Nanobody substitutions against a DUF1579 domain-containing protein

The target, a DUF1579 domain-containing protein: MTTTLALPPQHVEQMARLARFHRNVRWTGTIQPGSYGPGSPALTTIGEARYRTIQNGLWILGEHEQDVYLTDGTFVRHTQLHWIAGWDPETGEYQASTADSEGHFTFLTGHIAGRLLTFDSIGHPRLRTRLFWHVADAETMTWRTEVSVEGGPYELVERNVCTTL

The starting nanobody, numbered sequentially along its chain: QVQLQESGGGLVQAGGSLRLSCTTSGRISHHYIYSWFRQAPGEEREFVGAIFDENGTPYYADSVKGRFTISRDNAKNTFYLQMNSLKTEDTAVYYCAALELFFFQFIEDPEYWGQGTQVTVSS

Modelled complex:
């Protein structure tokens, strides 16, 4: 005997909105100078993300991977990240977490404004990370990361142009 | 917490060589970028070079490229700055530093710094 648990209509609607930003994609992009510490060079990226819904639509699970290069093409590192995101009915915000190949676990909260999904990290005493996903059209999405250090202005760290797989 | 201690500084003639060492209090970890900086009196701290962790890829400031080499010995929890063809302009206090890595990379000064070691290059 199988029992199907239906989500409330509002929760279903919010997850459908969130899913529009969680496309399977490949990207290329850039990392700003100084992102690996003062004096570090600009870097380039090639990456990929794949998503699926799990737990009867409560969550979106994602797997990200990325190779980072010096501008002359020299390989620097491979990075990986697991992403999980959903709707929080108690706060009316999206919520997400990441577990990355550098050993960090990060919580984020987010909102959608039109074609822009924004997440803000919480919990780090000095650093605030802001992630943006922008869906330009059916085939093109960008994502970028900005960081505020010690309450200062947000500065661009990484920008990627994505194509749907 | 990471504690860093530099050694190997001293007085050297122009054209000479020195090797600096930086010993860590714990294991060398792939979660950090280990780097060298220097500061001359009255100047801001200047990046010298770093090893990006995973494959040991070195990166150097233009002013030292071809003359300085960074390496590390994980068994000894130590990384090195080999300085060749020294110039009077290389006179400074040299610091080693460690920056913690995140997937979403941060623009930030390194979190951990050594106390510094003086290098003086005479003509």
């Amino acid at each position: 005997m199988t029992t199907t648990l239906a989500l409330p209509p509002q929760h279903v609607e919010q997850m459908a909105r969130l899913a529009r930003f969680h496309r399977n994609v490949r990207w290329t992009g850039t990392i700003q100078p100084g992102s690996y510490g003062p004096g570090s060079p600009a870097l380039t990226t090639i990456g990929e993300a794949r998503y699926r819904t799990i737990q009867n639509g409560l969550w979106i699970l994602g797997e990200h991977e990325q190779d980072v290069y010096l501008t002359d093409g020299t390989f620097v590192r491979h990075t990986q990240l697991h992403w999980i995101a959903g709707w929080d009915p108690e706060t009316g915000e999206y919520q997400a977490s990441t577990a990355d190949s550098e050993g960090h676990f990060t919580f984020l909260t987010g909102h959608i404004a039109g074609r822009l999904l924004t997440f803000d990290s919480i919990g780090h005493p000095r650093l605030r990370t802001r992630l943006f996903w922008h869906v330009a059209d059916a085939e093109t999405m960008t994502w970028r990361t900005e960081v505020s250090v010690e309450g200062g202005p947000y500065e661009l760290v990484e920008r990627n142009v994505c194509t749907t797989l | 917490q990471v504690q860093l201690q530099e050694s190997g500084g001293g007085l050297v003639q122009a054209g000479g060589s020195l090797r600096l060492s930086c010993t860590t209090s714990g294991r060398i970890s792939h979660h950090y970028i280990y780097s060298w900086f220097r500061q001359a009196p009255g100047e801001e701290r200047e990046f010298v070079g770093a090893i990006f962790d995973e494959n040991g890829t070195p990166y150097y400031a233009d002013s030292v490229k071809g003359r300085f080499t960074i390496s590390r010995d994980n068994a000894k929890n130590t990384f090195y700055l080999q300085m060749n063809s020294l110039k009077t302009e290389d006179t400074a206090v040299y610091y080693c530093a460690a920056l913690e890595l995140f997937f979403f990379q941060f623009i930030e000064d390194p979190e951990y710094w050594g106390q510094g070691t003086q290098v003086t290059v005479s003509s």

All structures and effects on binding here are a prediction model's presumably reasonable guesses, not measurements.

1. Q: How does F103R with E111V look for binding? A: Poor; predicted binding deteriorates. In the starting nanobody, F103 rests against target T79, Q80, L81 and D100, while E111 forms a salt bridge with target R126. Adding charge at the first site or removing it at the second could hurt, but the candidate cannot be placed reliably on the target. The start remains the parent sequence.

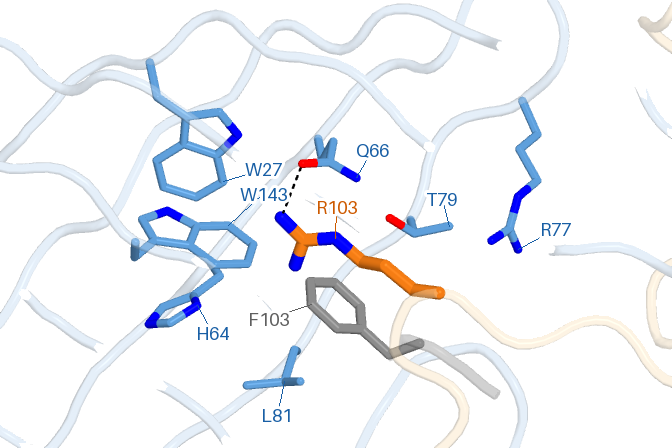
F103R near target T79 and L81, with the old side chain gray, the new one orange and target residues blue. The close-ups each come from a single predicted structure, whose polar contacts are dashed; the discussion ignores those that don't recur across predictions.

2. Q: How's binding affected by F52Q with E100L? A: Very negatively, by prediction. Binder F52 lies against target Y36, S40, P41 and V76, and binder E100 hydrogen-bonds to target H104. Glutamine lacks the aromatic ring, and leucine's side chain cannot hydrogen-bond. Either loss may matter, though no dependable complex emerges to show which.

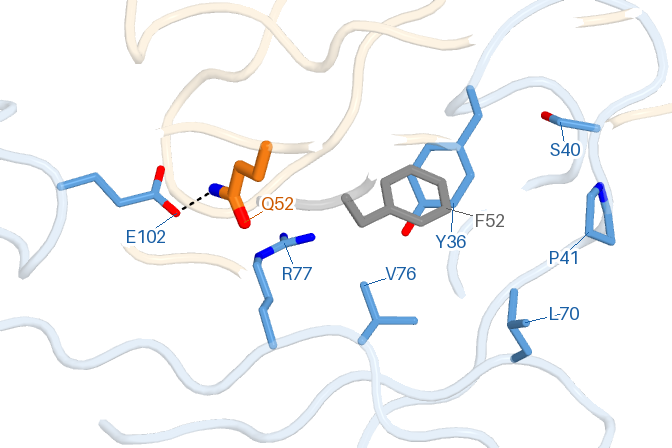
F52Q beside target Y36, S40, P41 and V76.

3. Q: Is binding to the target worse or better with F52L and E54V? A: Much worse, as modelled, and the new contacts are uncertain. Binder E54 only grazes target V76, R77 and H78, so losing the well-packed F52 ring is the likelier cause, although the pair does not establish that.

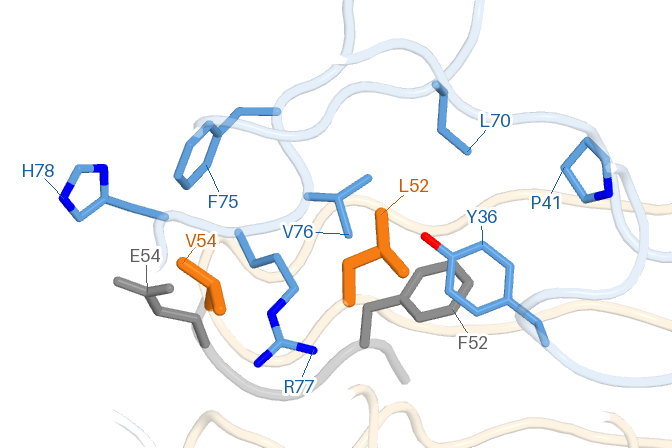
F52L and E54V with target Y36, V76, R77 and H78.

4. Q: How does T57S look for binding? A: Unfavorable; binding is expected to weaken. Binder T57 sits at the fringe of target T74 and F75. Serine keeps the hydroxyl but drops the methyl group, which suggests that nonpolar surface is useful here. The candidate's placement is too uncertain to confirm this.

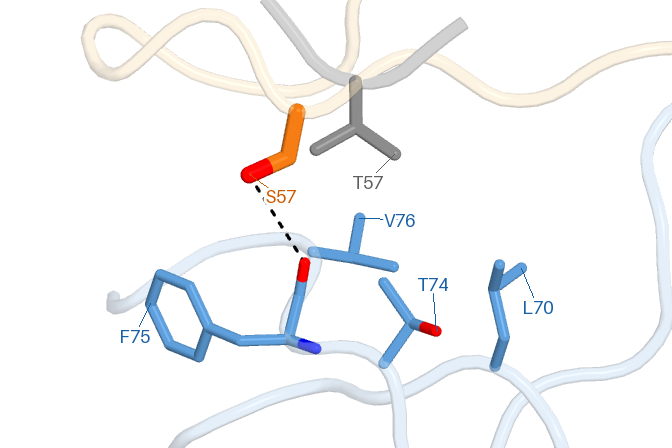
T57S near target L70, T74 and F75.

5. Q: How's binding affected by F52Y? A: Negatively, in the prediction. Tyrosine adds just a hydroxyl to the ring nestled among target Y36, S40, P41 and V76. That largely nonpolar site may lack room or a partner for it, though there is no trustworthy new structure to inspect.

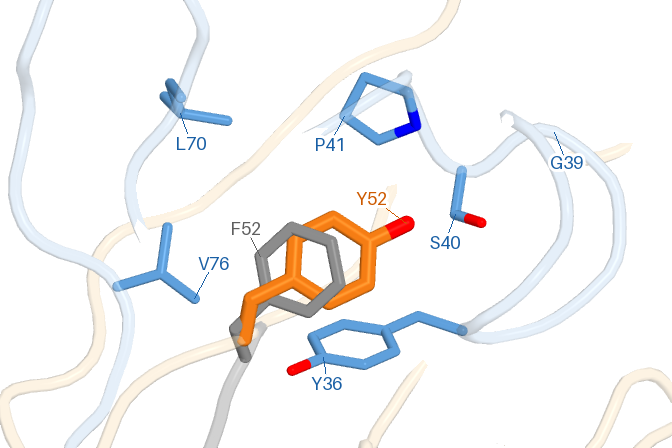
F52Y among target Y36, S40, P41 and V76.

6. Q: Is binding worse or better with T57V? A: Far better, as computed. Where threonine only brushes target T74 and F75, valine packs against target L70. Exchanging a hydroxyl for a methyl preserves the branched shape and probably suits this hydrophobic neighbor. Elsewhere, contacts with target E102 rearrange and binder P110 leaves target P38. T57V joins the parent sequence.

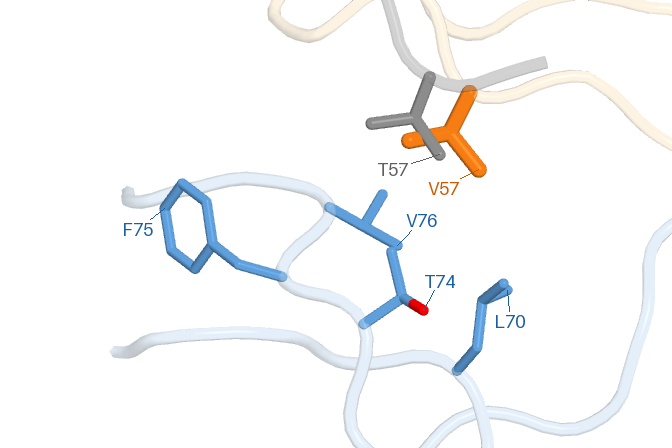
T57V near target L70, T74 and F75.

7. Q: How does L99Q look for binding? A: Promising: predicted binding improves. Leucine leans on target Y36, whereas glutamine hydrogen-bonds to that residue's backbone, plausibly anchoring the target loop more precisely. Binder F104 also reaches target T145, and a close approach between negative charges, binder E54 and target E102, disappears, although hydrogen bonds to E102 go too. L99Q is carried forward.

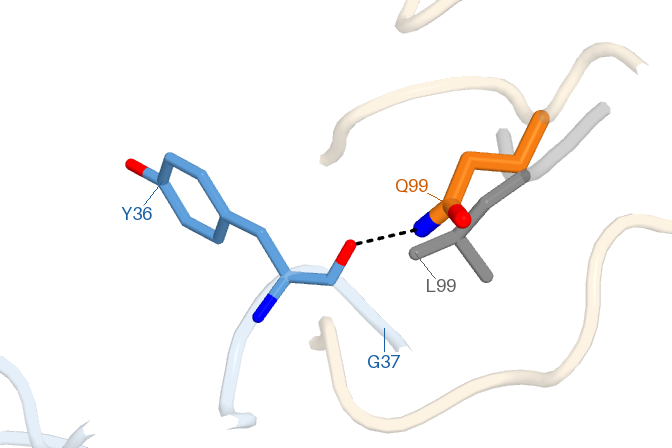
L99Q beside target Y36 and G37.

8. Q: How's binding affected by N55S with F103G? A: Positively, according to the model. Binder position 55 stays against target F75 and V76, with its hydrogen bond moving from the backbone of F75 to that of V76. G103 gives up the ring's broad packing, including target T79 and L81, but keeps the backbone hydrogen bond to target D100. Neighboring binder F104 trades target W143 and T145 for T106 and L108, perhaps because glycine lets the CDR3 loop resettle. Neither substitution can be credited alone, and both enter the parent sequence.

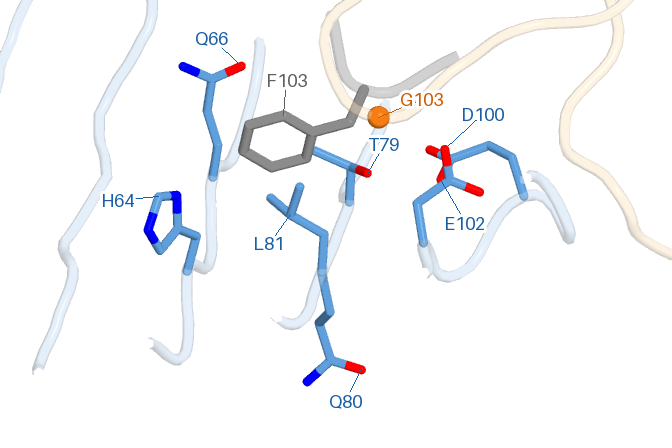
F103G with target T79, L81 and D100.

9. Q: Is binding worse or better with F52P and E100R? A: Far worse, by prediction, with no convincing arrangement of the complex. Proline removes the ring that meets target Y36 and V76 and constrains the backbone. Arginine reverses the charge of the residue that hydrogen-bonds to target H104. Either could be responsible.

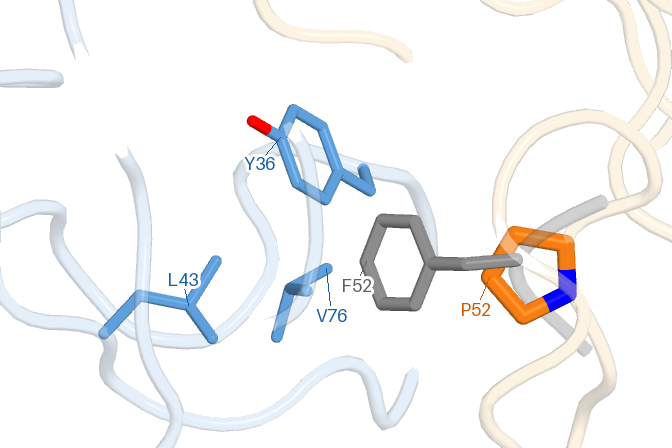
F52P near target Y36, L43 and V76.

10. Q: How does I107G look for binding? A: Poor; modelled binding declines. Isoleucine sits against target H124 and L127, while glycine merely skims a different stretch, target G34, S35 and G37. Hydrogen bonds from binder E100 to target H104 and binder F102 to target R77 also vanish, suggesting that isoleucine helps hold CDR3 in place.

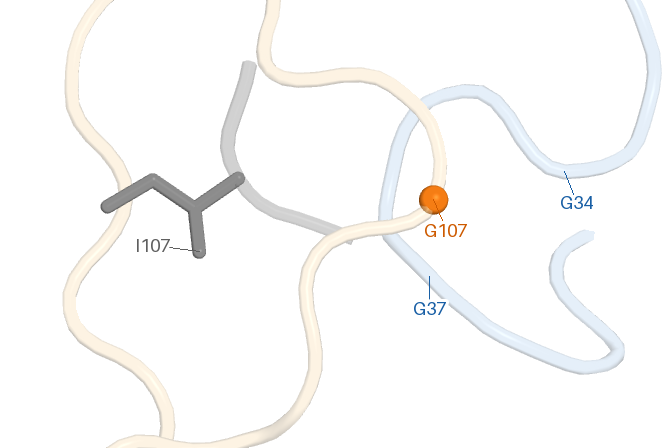
I107G near target G34 and G37, with the old binder overlaid on the new pose.

11. Q: How's binding affected by F106G? A: Negatively, as computed. The phenylalanine spans target I31, S35, Y36, T145, V157 and E158, whereas glycine makes only glancing contact. Binder E100, F102 and Q105 lose hydrogen bonds as well. The ring probably fills space between the target's loop and strands while steadying its own neighbors.

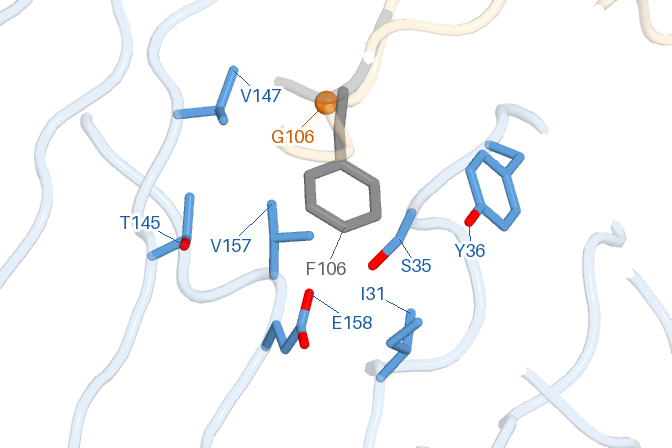
F106G among target I31, Y36, T145 and V157.

12. Q: Is binding worse or better with S55R? A: Much worse, in the prediction. Arginine still touches target F75 but loses serine's packing and hydrogen bond at target V76. Adjacent binder E54 also loses its hold on target F75, R77 and H78. The long side chain seems to keep CDR2 from lying close along this strand.

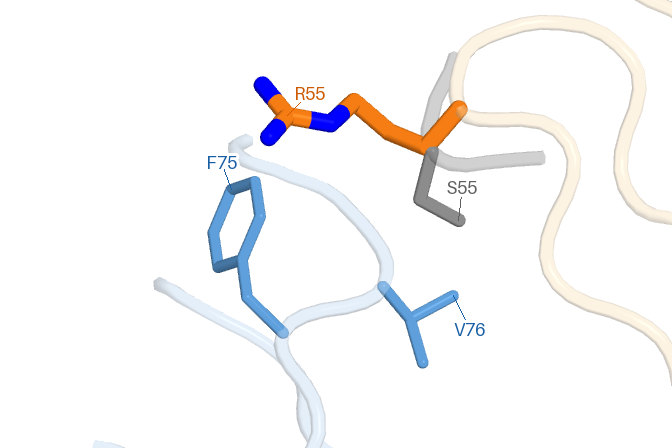
S55R beside target F75 and V76.

13. Q: How does I33W with F52V look for binding? A: Very poor; predicted binding falls sharply. Both original residues contact target Y36. Tryptophan may crowd it while valine leaves a gap, but the new complex is too uncertain to separate these explanations.

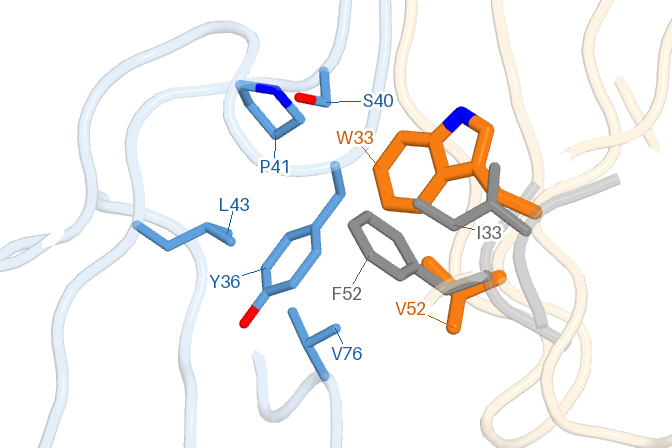
I33W and F52V with target Y36, P41 and V76.

14. Q: How's binding affected by S55G? A: Negatively, as modelled. Glycine makes a backbone-to-backbone hydrogen bond with target V76 but lacks serine's packing against target F75 and V76. Binder E100 also loses its bond to target H104, while binder H30 and H31 gain contacts. A small side chain appears to serve better here than none.

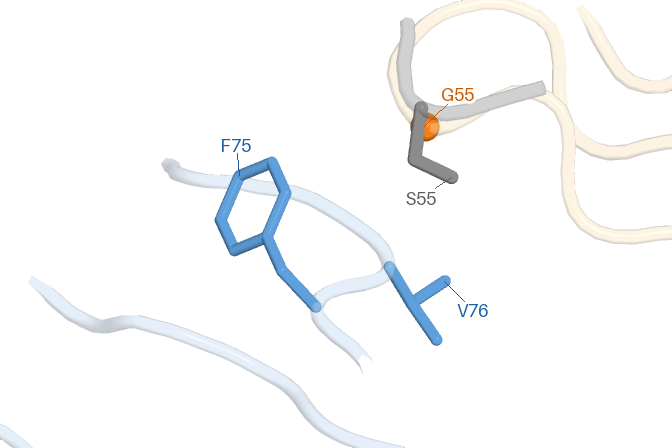
S55G beside target F75 and V76.

15. Q: Is binding worse or better with I33Q? A: It is predicted to be far worse. Isoleucine's packing against target Y36 dwindles to a faint touch, the nanobody shifts, and binder Q99 loses its hydrogen bond to the Y36 backbone. Glutamine thus seems useful at position 99, where it finds a polar partner, but a poor replacement for hydrophobic packing at 33.

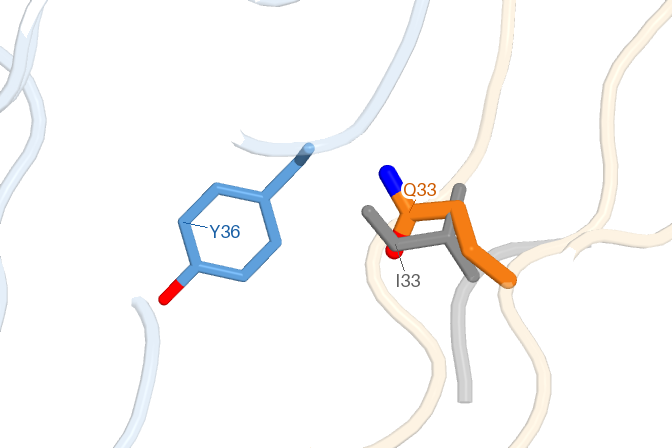
I33Q beside target Y36.

16. Q: How does F52M look for binding? A: Very poor; computed binding deteriorates greatly. Methionine meets target Y36 and V76 just as phenylalanine does, so these contacts alone do not explain the result. The nanobody shifts, however, and binder E54 loses target F75, R77 and H78. The flat, rigid ring may position CDR2 in a way a flexible chain cannot.

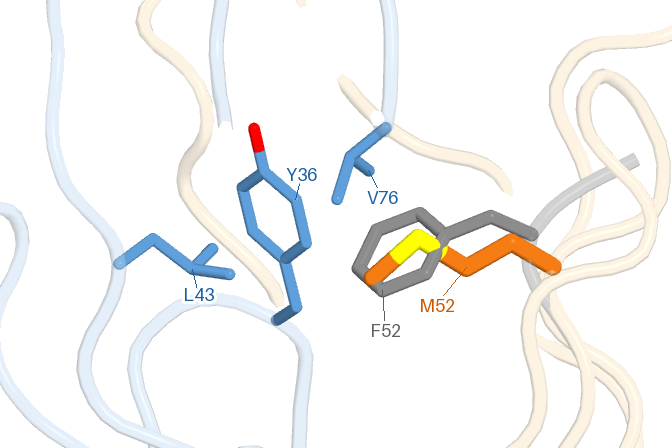
F52M near target Y36, L43 and V76.

Candidate 8 ranks highest overall, carrying N55S, T57V, L99Q and F103G, and is predicted to bind far better than the start. Its sequence is: QVQLQESGGGLVQAGGSLRLSCTTSGRISHHYIYSWFRQAPGEEREFVGAIFDESGVPYYADSVKGRFTISRDNAKNTFYLQMNSLKTEDTAVYYCAAQELFGFQFIEDPEYWGQGTQVTVSS

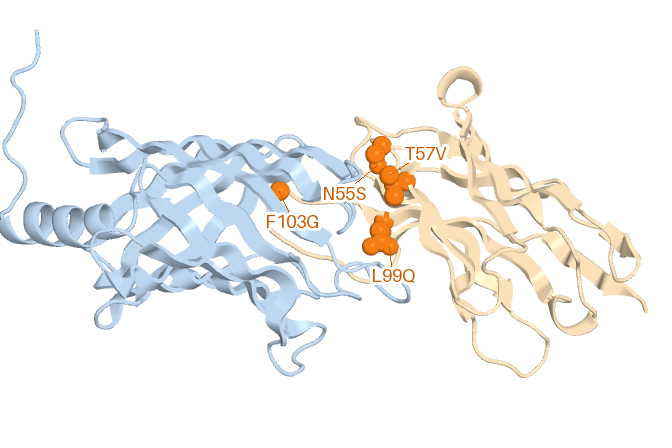
The whole final complex, with the target pale blue, the binder pale orange and side chains that differ from the start as orange spheres.

The predictions favor a binder that surrounds target Y36, with hydrophobic I33 and aromatic F52 packing against it and Q99 hydrogen-bonding to its backbone. In CDR2, they favor nonpolar V57 against target L70, and small, polar S55 beside E54, bonding to the target backbone at V76 and H78 respectively.

In CDR3, they favor hydrophobic bulk at F106 and I107. The modelled interface also draws on binder F104 against the target's strands, E100 bonded to target H104 and D109 paired with target R126, though none of these is tested alone. Binder position 103 can do without a side chain, at least alongside N55S.

The predictions argue against replacing binder F52, even with tyrosine or methionine. They also disfavor glutamine at 33, hydroxyl-bearing side chains at 57, arginine or glycine at 55, and glycine at 106 or 107.